Researcher: The target is the putative sigma 54 modulation protein/ribosomal protein S30EA from Rhodothermus: MEIPEIAFEYYSENHELTDALKAKVEQRIQKLAKKHHDITGVSVAIQRVEHTHTPHAYRARVVVYHKPENVVATEVAPTVEESLLRALDSVERQVREQRRKLREQWKRP

The starting antibody Fv has heavy (HC) and light (LC) chains, each numbered sequentially: VH: QVQLVQSGAEVKKPGASVKVSCKAFGYTFNTFFIHWVRQAPGQGLEWVGWIFPKNGVTNYAQKFQGRVTMTRDTSISTAYMELSRLRSDDTAVYYCARPPDHYPALAIWGQGTMVTVSS VL: DIQMTQSPSSVSASVGDRVTIACRASESIRDDVNWYQQRPGKAPQLLIYAASSLESGVPSRFSGSGSGTDFTLTINSLQPEDFATYYCQQQYNDPLTFGGGTKLEIK

Predicted starting complex, target first:
């Protein structure tokens, strides 16, 4: 097969990325990739945000490796799942917006 | 312990190809990107690209597109970088590196492979 | 491509000094900056990731700060083993790019 599959890399310190969360990421990105064939990889990093006066929060960073440039989103939320899903929503919006802008350029008289 | 061990130094003529190996120890090879970074003598660091060993997906810096090929053999936990149509300005130490478990920065490096291209 | 401009290109300092190395990105990269130390003849070693997070096993005299386009690495109370070349690197977008390096030399 000459069409590359999508590489998924995951980073967390304390196993915050469960198999169920990874499956959600991969399902959402595979669906996105059906319309965006130049996606080659996705990187997900979860960091716990420490503060002496508040409960733990989680920072999710999602990178979509994609031409013409990578798409990046970072979200902070009280749970891993919330931060991750918000970051996924953001990168999906950015990928669609990038595609829409290219189509408008092509239509220019 | 987690370790990346690279093949030995190479001397090549312009126009030839070189294939550098990077053998991984102490971790599950398939689950981490392997990056390649080079450093010309007395110069800074230059990223070449990465390979994801599980499925062989690659991403190359545009400068090397068309000349570099990254592959792996998961049965021996080894990544490869081949650079073709060598020029004298390809003379450099070539490193493989992988990220740590917690962030995609480059924490674990091979010892480097010197590739010398001379007429 | 995102260019990373390091300054100074070299610095002379004594054991016990405090040294600050600057790195500037050609566009905003949030906090996606890593710092590496490279001793002569050795591979780089990760010191700081995500602008200010200290990598495991790195002495606390190293610290990083900054966001957006301007970043610094600070070494408090230099030790003999700290005389090396230091590189910043952006992790925001491909291709990954490094600063030109700062050589820290003994005075």
């Amino acid at each position: 097969m000459e069409i590359p599959e999508i590489a998924f890399e995951y980073y967390s310190e304390n196993h915050e990325l469960t198999d169920a969360l990874k499956a959600k990421v991969e399902q959402r990105i595979q669906k996105l990739a059906k319309k965006h064939h130049d996606i080659t990889g996705v990187s997900v990093a979860i960091q716990r945000v420490e503060h002496t006066h508040t409960p733990h929060a989680y920072r999710a960073r999602v990178v979509v490796y994609h031409k013409p440039e990578n798409v990046v989103a970072t979200e902070v939320a009280p749970t891993v799942e919330e931060s991750l899903l918000r970051a996924l929503d953001s990168v999906e919006r950015q990928v669609r917006e990038q595609r829409r802008k290219l189509r408008e350029q092509w239509k220019r008289p | 312990q987690v370790q990346l061990v690279q093949s030995g130094a190479e001397v090549k003529k312009p126009g030839a190809s070189v294939k550098v190996s990077c053998k991984a120890f102490g971790y599950t090879f398939n689950t981490f990107f392997i990056h390649w970074v080079r450093q010309a003598p007395g110069q800074g660091l230059e990223w070449v690209g990465w390979i994801f060993p599980k499925n062989g997906v690659t991403n190359y810096a545009q400068k090397f597109q068309g000349r570099v090929t990254m592959t792996r053999d998961t049965s021996i936990s080894t990544a490869y970088m081949e650079l073709s149509r060598l020029r004298s300005d390809d003379t450099a130490v070539y490193y493989c590196a992988r990220p740590p478990d917690h962030y995609p920065a480059l924490a674990i490096w091979g010892q480097g492979t010197m590739v010398t291209v001379s007429s | 491509d995102i260019q990373m401009t390091q300054s100074p290109s070299s610095v002379s300092a004594s054991v016990g000094d405090r040294v600050t190395i600057a790195c500037r990105a050609s566009e905003s990269i949030r906090d996606d900056v890593n710092w590496y130390q490279q001793r002569p003849g050795k591979a780089p070693q990760l010191l700081i990731y995500a602008a200010s997070s200290l990598e495991s096993g790195v002495p606390s005299r190293f610290s990083g700060s900054g966001s957006g386009t301007d970043f610094t690495l600070t070494i408090n109370s230099l030790q003999p083993e700290d005389f090396a070349t230091y590189y910043c690197q952006q992790q925001y977008n491909d291709p990954l790019t490094f600063g030109g390096g700062t050589k820290l030399e003994i005075k």

Modeller: All structures and binding effects here are computed predictions, not measurements.

Researcher: What does HC P104→F in CDR-H3 do in the first round?

Modeller: It is predicted to impair binding. Neither version docks reliably, so contacts cannot explain why.

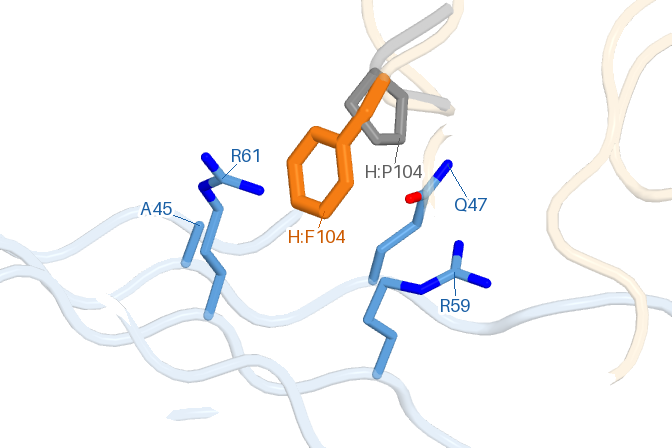
HC P104→F near target A45, Q47, R59 and R61, with the old binder overlaid on the new pose, the old side chain gray, the new one orange and target residues blue. Dashes in these pictures mark polar contacts in a single prediction; some don't hold up in repeat predictions, and the text doesn't count them.

Researcher: And HC P99→E in the same loop?

Modeller: It is inferior to the start by the score. The loop gains a negative charge, but its placement remains uncertain.

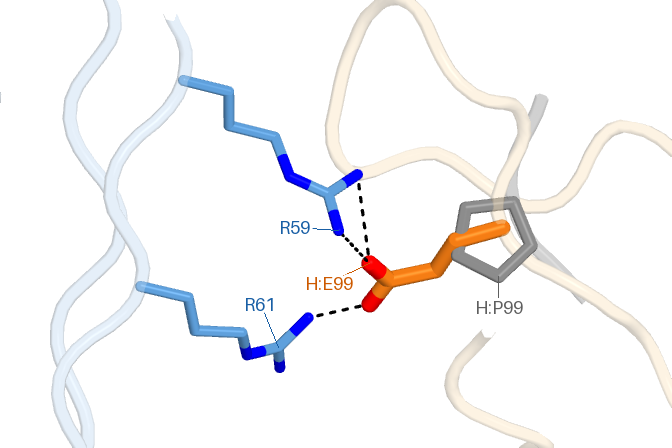
HC P99→E near target R59 and R61, with the old binder overlaid on the new pose.

Researcher: What about HC P104→S?

Modeller: Predicted affinity falls, again without a trustworthy pose. Since both a bulky and a small replacement lose, proline's backbone constraint may matter here.

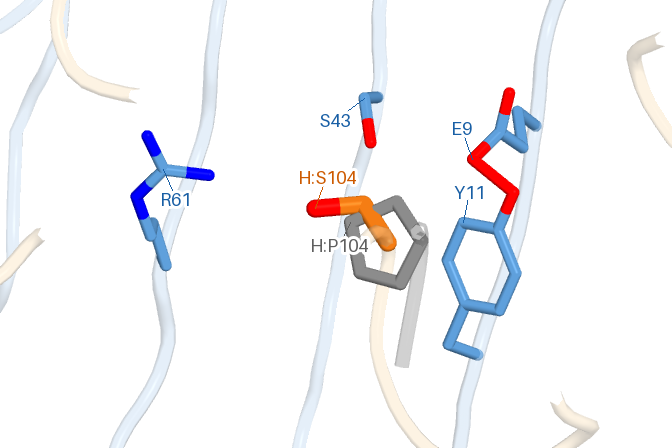
HC P104→S with target E9, Y11, S43 and R61.

Researcher: How does LC L96→F in CDR-L3 fare?

Modeller: The modelled interface improves, and this becomes the running best. There is now a credible pose, with the new ring against target Y65. Aromatic packing may help, though the leucine's contacts are unknown.

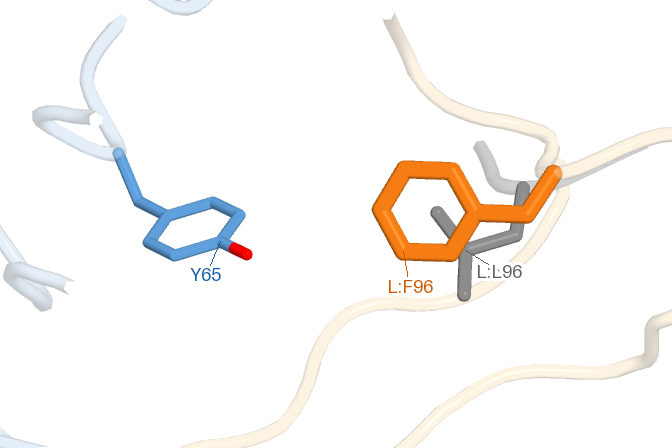
LC L96→F with target Y65.

Researcher: On that background, what does HC W50→L in CDR-H2 do?

Modeller: The calculation disfavors it. Tryptophan rests against target Y65, whereas leucine finds no lasting partner, and HC F33 loses its contact with target A7. In this setting, the smaller side chain seems unable to reach.

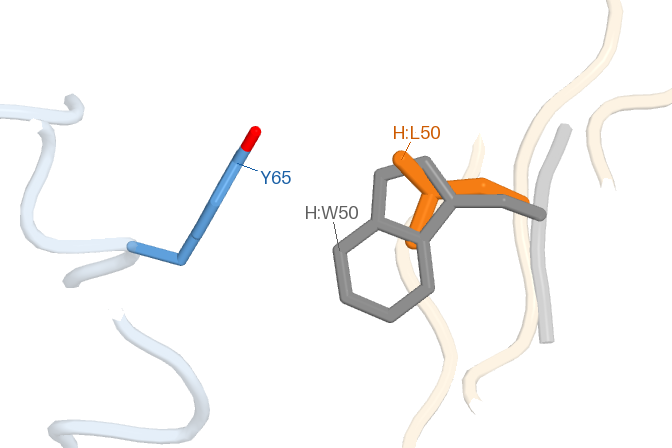
HC W50→L with target Y65.

Researcher: And HC F32→H in CDR-H1?

Modeller: Predicted affinity is essentially unchanged, so phenylalanine stays. Neither ring consistently meets the target, and added packing between HC W50 and target A7 brings no evident benefit.

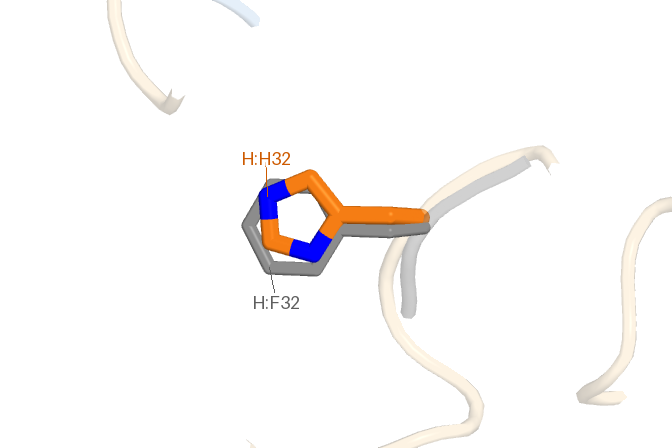
HC F32→H, with no target residue near enough to draw.

Researcher: What happens with HC V57→S in CDR-H2 plus LC D32→E in CDR-L1?

Modeller: The pair is about level by the score and is not kept. HC position 57 trades packing against target T40 for a hydrogen bond to the target's E5 backbone. LC E32 keeps the salt bridge to target R61 but loses the packing against it, which HC Y103 picks up. These exchanges may cancel.

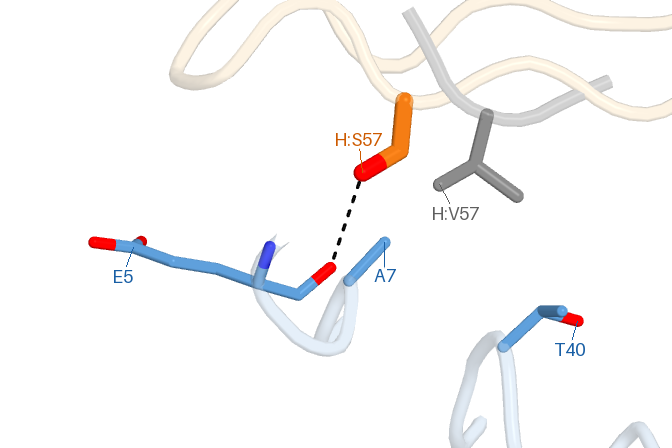
HC V57→S with target E5, A7 and T40.

Researcher: How about HC N55→P in CDR-H2 with HC H102→W in CDR-H3?

Modeller: Predicted affinity falls sharply. HC N55 lies against target E5 and HC H102 against target E13 in the running best, but the mutant cannot be placed with confidence. Proline might distort its loop, or tryptophan might be too bulky; this round cannot separate them.

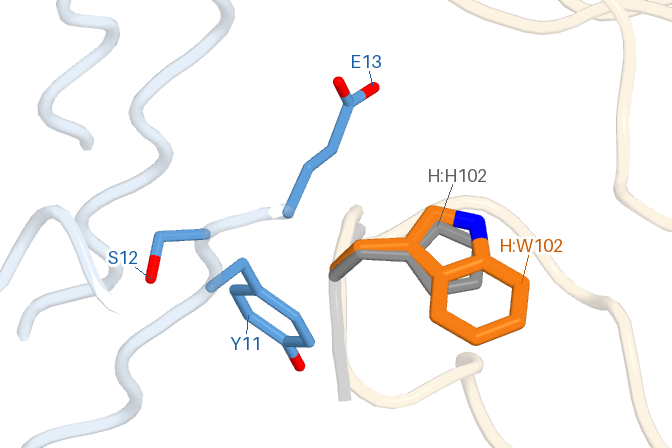
HC H102→W with target Y11, S12 and E13.

Researcher: What does the framework mutation LC Y49→R do?

Modeller: The modelled interface deteriorates. A hydrogen bond to target E13 becomes a salt bridge, and HC F33 and HC F52 gain packing against target Y65 and F8, respectively. However, LC D31 loses its salt bridge to target R59, and LC D32 its packing against target R61. Extra positive charge may be unwelcome near those arginines.

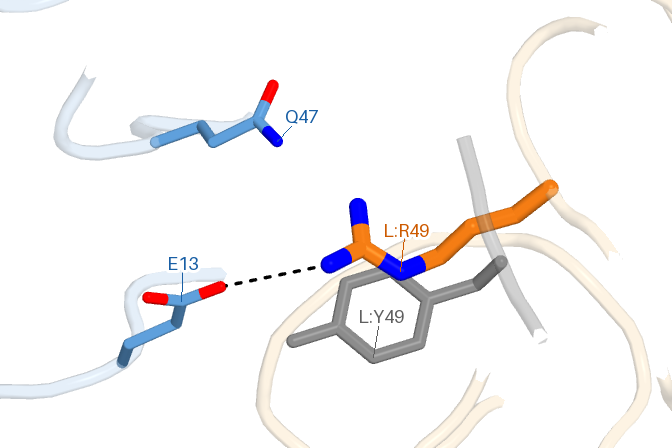
LC Y49→R with target E13 and Q47.

Researcher: And LC F96→K?

Modeller: The calculation finds little difference, and phenylalanine remains. Lysine only grazes target Y65, and LC D94 loses its hydrogen bond to target N70. A ring therefore seems dispensable here, and aromatic packing alone does not explain the earlier gain over leucine.

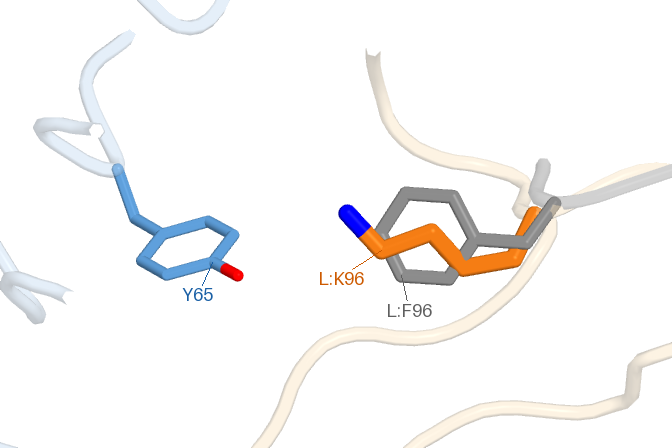
LC F96→K with target Y65.

Researcher: How does HC P104→F fare on the current running best?

Modeller: It is again predicted to impair binding. Proline sits against target Y11, while phenylalanine leaves the whole pose in doubt. That fits the idea that this loop needs proline's compact, constrained shape.

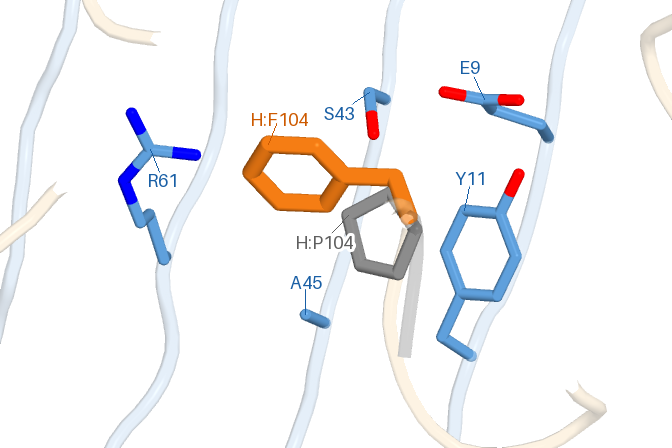
HC P104→F with target E9, Y11, S43, A45 and R61.

Researcher: What about HC P99→G together with LC N93→T in CDR-L3?

Modeller: The calculation favors the pair, and both carry forward. Locally, contacts fade: HC position 99 goes from packing against target Y11 to brushing it, and LC position 93 from hydrogen bonding with target N70 to marginal contact. HC H102 also loses its packing against target E13.

Elsewhere, HC F33 gains a backbone hydrogen bond to target E9 and packing against target Y65, while HC W50 meets target A7. Glycine's flexibility may let the binder settle against the strands in a way glutamate does not, but neither mutation can be credited alone.

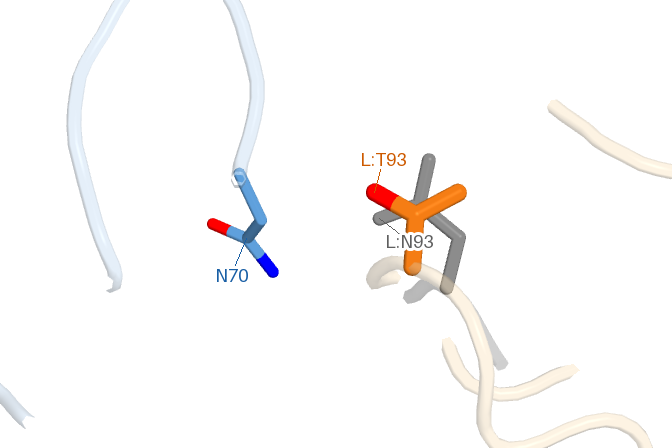
LC N93→T with target N70.

Researcher: And the neighbouring LC D94→T?

Modeller: Predicted affinity rises, giving a new running best. Aspartate hydrogen bonds to target N70; threonine makes a backbone hydrogen bond to it and also leans against target Y65. LC Y92 gains a backbone hydrogen bond to target N70 too. A neutral side chain with a methyl group plausibly suits the tyrosine's surroundings better than a carboxylate.

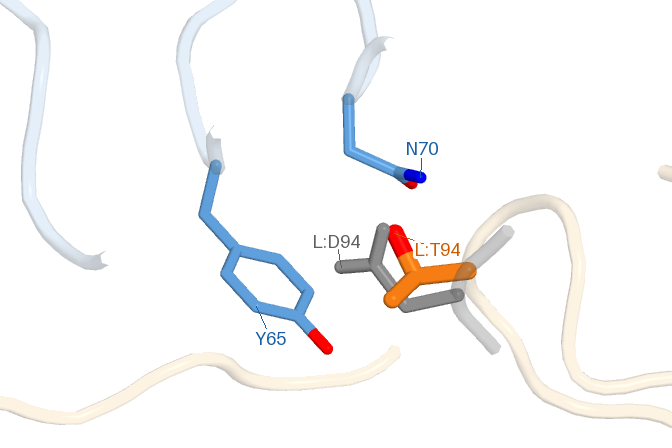
LC D94→T with target Y65 and N70.

Researcher: What does HC P100→S in CDR-H3 do?

Modeller: Predicted binding holds about steady, and proline stays. Either residue only skims target Y11. The bond between the backbones of HC D101 and target S12 disappears at no clear cost.

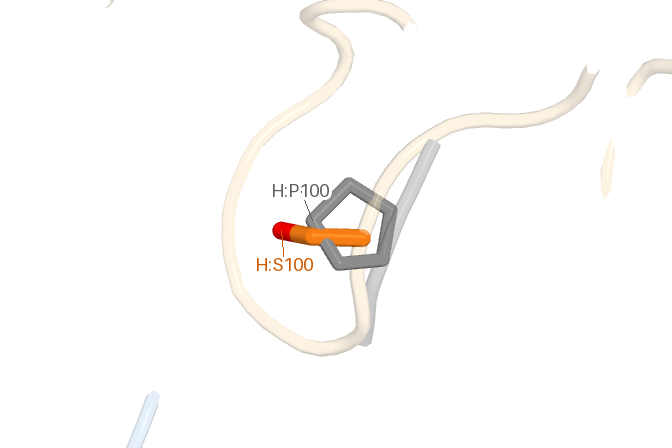
HC P100→S, with no target residue near enough to draw.

Researcher: How does HC W50→L fare on this background?

Modeller: This time it is superior by the score and joins the running best. Leucine now keeps tryptophan's contact with target Y65. HC F33 gains packing against target F8 and V42, and HC F52 shifts from target F8 to T40. Meanwhile, HC N55 loses a hydrogen bond to the target's I6 backbone, and HC V57 loses contact with target A7. The intervening mutations may have repositioned the binder so that leucine both reaches the tyrosine and leaves room for nearby rings.

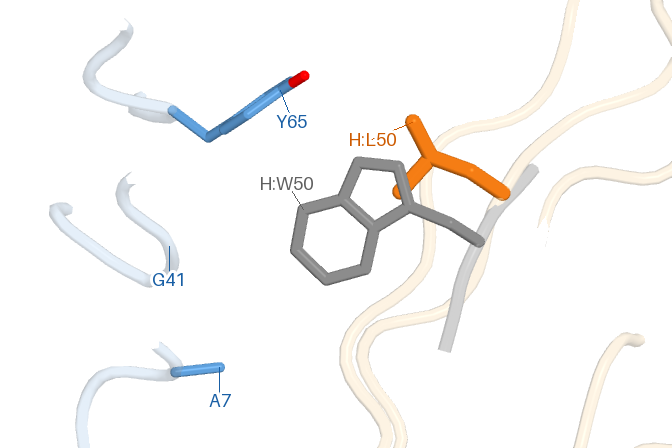
HC W50→L with target A7, G41 and Y65.

Researcher: And LC D31→T in CDR-L1?

Modeller: The calculation has no real preference, so aspartate stays. Threonine gives up the salt bridge to target R59 and makes no persistent contact. HC Y103 swaps its hydrogen bond to that arginine for packing against target Q47. The bonds to target R59 thus appear replaceable.

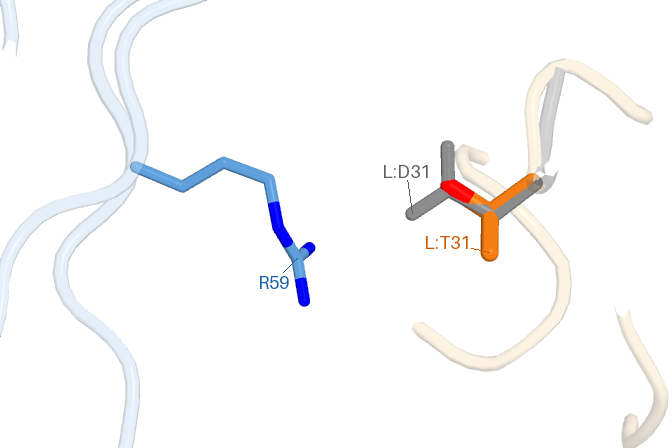
LC D31→T with target R59.

Researcher: Which design is best overall?

Modeller: The one carrying HC W50→L, HC P99→G, LC N93→T, LC D94→T and LC L96→F. It is far superior to the start by the score, with a confidently modelled interface: VH: QVQLVQSGAEVKKPGASVKVSCKAFGYTFNTFFIHWVRQAPGQGLEWVGLIFPKNGVTNYAQKFQGRVTMTRDTSISTAYMELSRLRSDDTAVYYCARGPDHYPALAIWGQGTMVTVSS VL: DIQMTQSPSSVSASVGDRVTIACRASESIRDDVNWYQQRPGKAPQLLIYAASSLESGVPSRFSGSGSGTDFTLTINSLQPEDFATYYCQQQYTTPFTFGGGTKLEIK

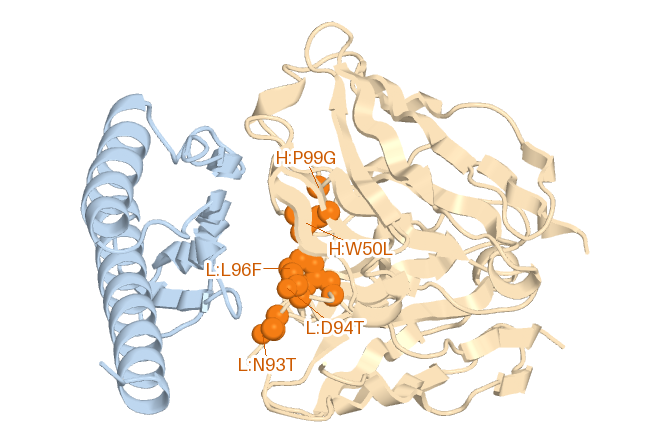
The whole final complex, with the target pale blue, the binder pale orange and side chains that differ from the start as orange spheres.

Researcher: What does this target want from a binder?

Modeller: The predictions favor hydrophobic cover for target Y65 and the nearby strands. HC F33, HC L50, HC F52 and LC F96 surround that tyrosine, although lysine is tolerated at LC position 96. HC F33 also spans target A7, F8, E9 and V42. Beside this patch, they favor small, neutral LC T94, which joins LC Y92 in backbone hydrogen bonds to target N70, and proline at HC position 104 against target Y11.

Complementary charges complete the modelled interface: HC K54 meets target E5, LC D32 meets target R61, and LC D31 meets target R59, though that last pair seems optional.

The predictions disfavor phenylalanine or serine at HC position 104, glutamate at HC position 99, arginine at LC position 49, and HC P55 combined with HC W102. At HC position 50, they favor leucine over tryptophan only once HC G99, LC T93 and LC T94 are present, so a rejected mutation can deserve another look after its surroundings change.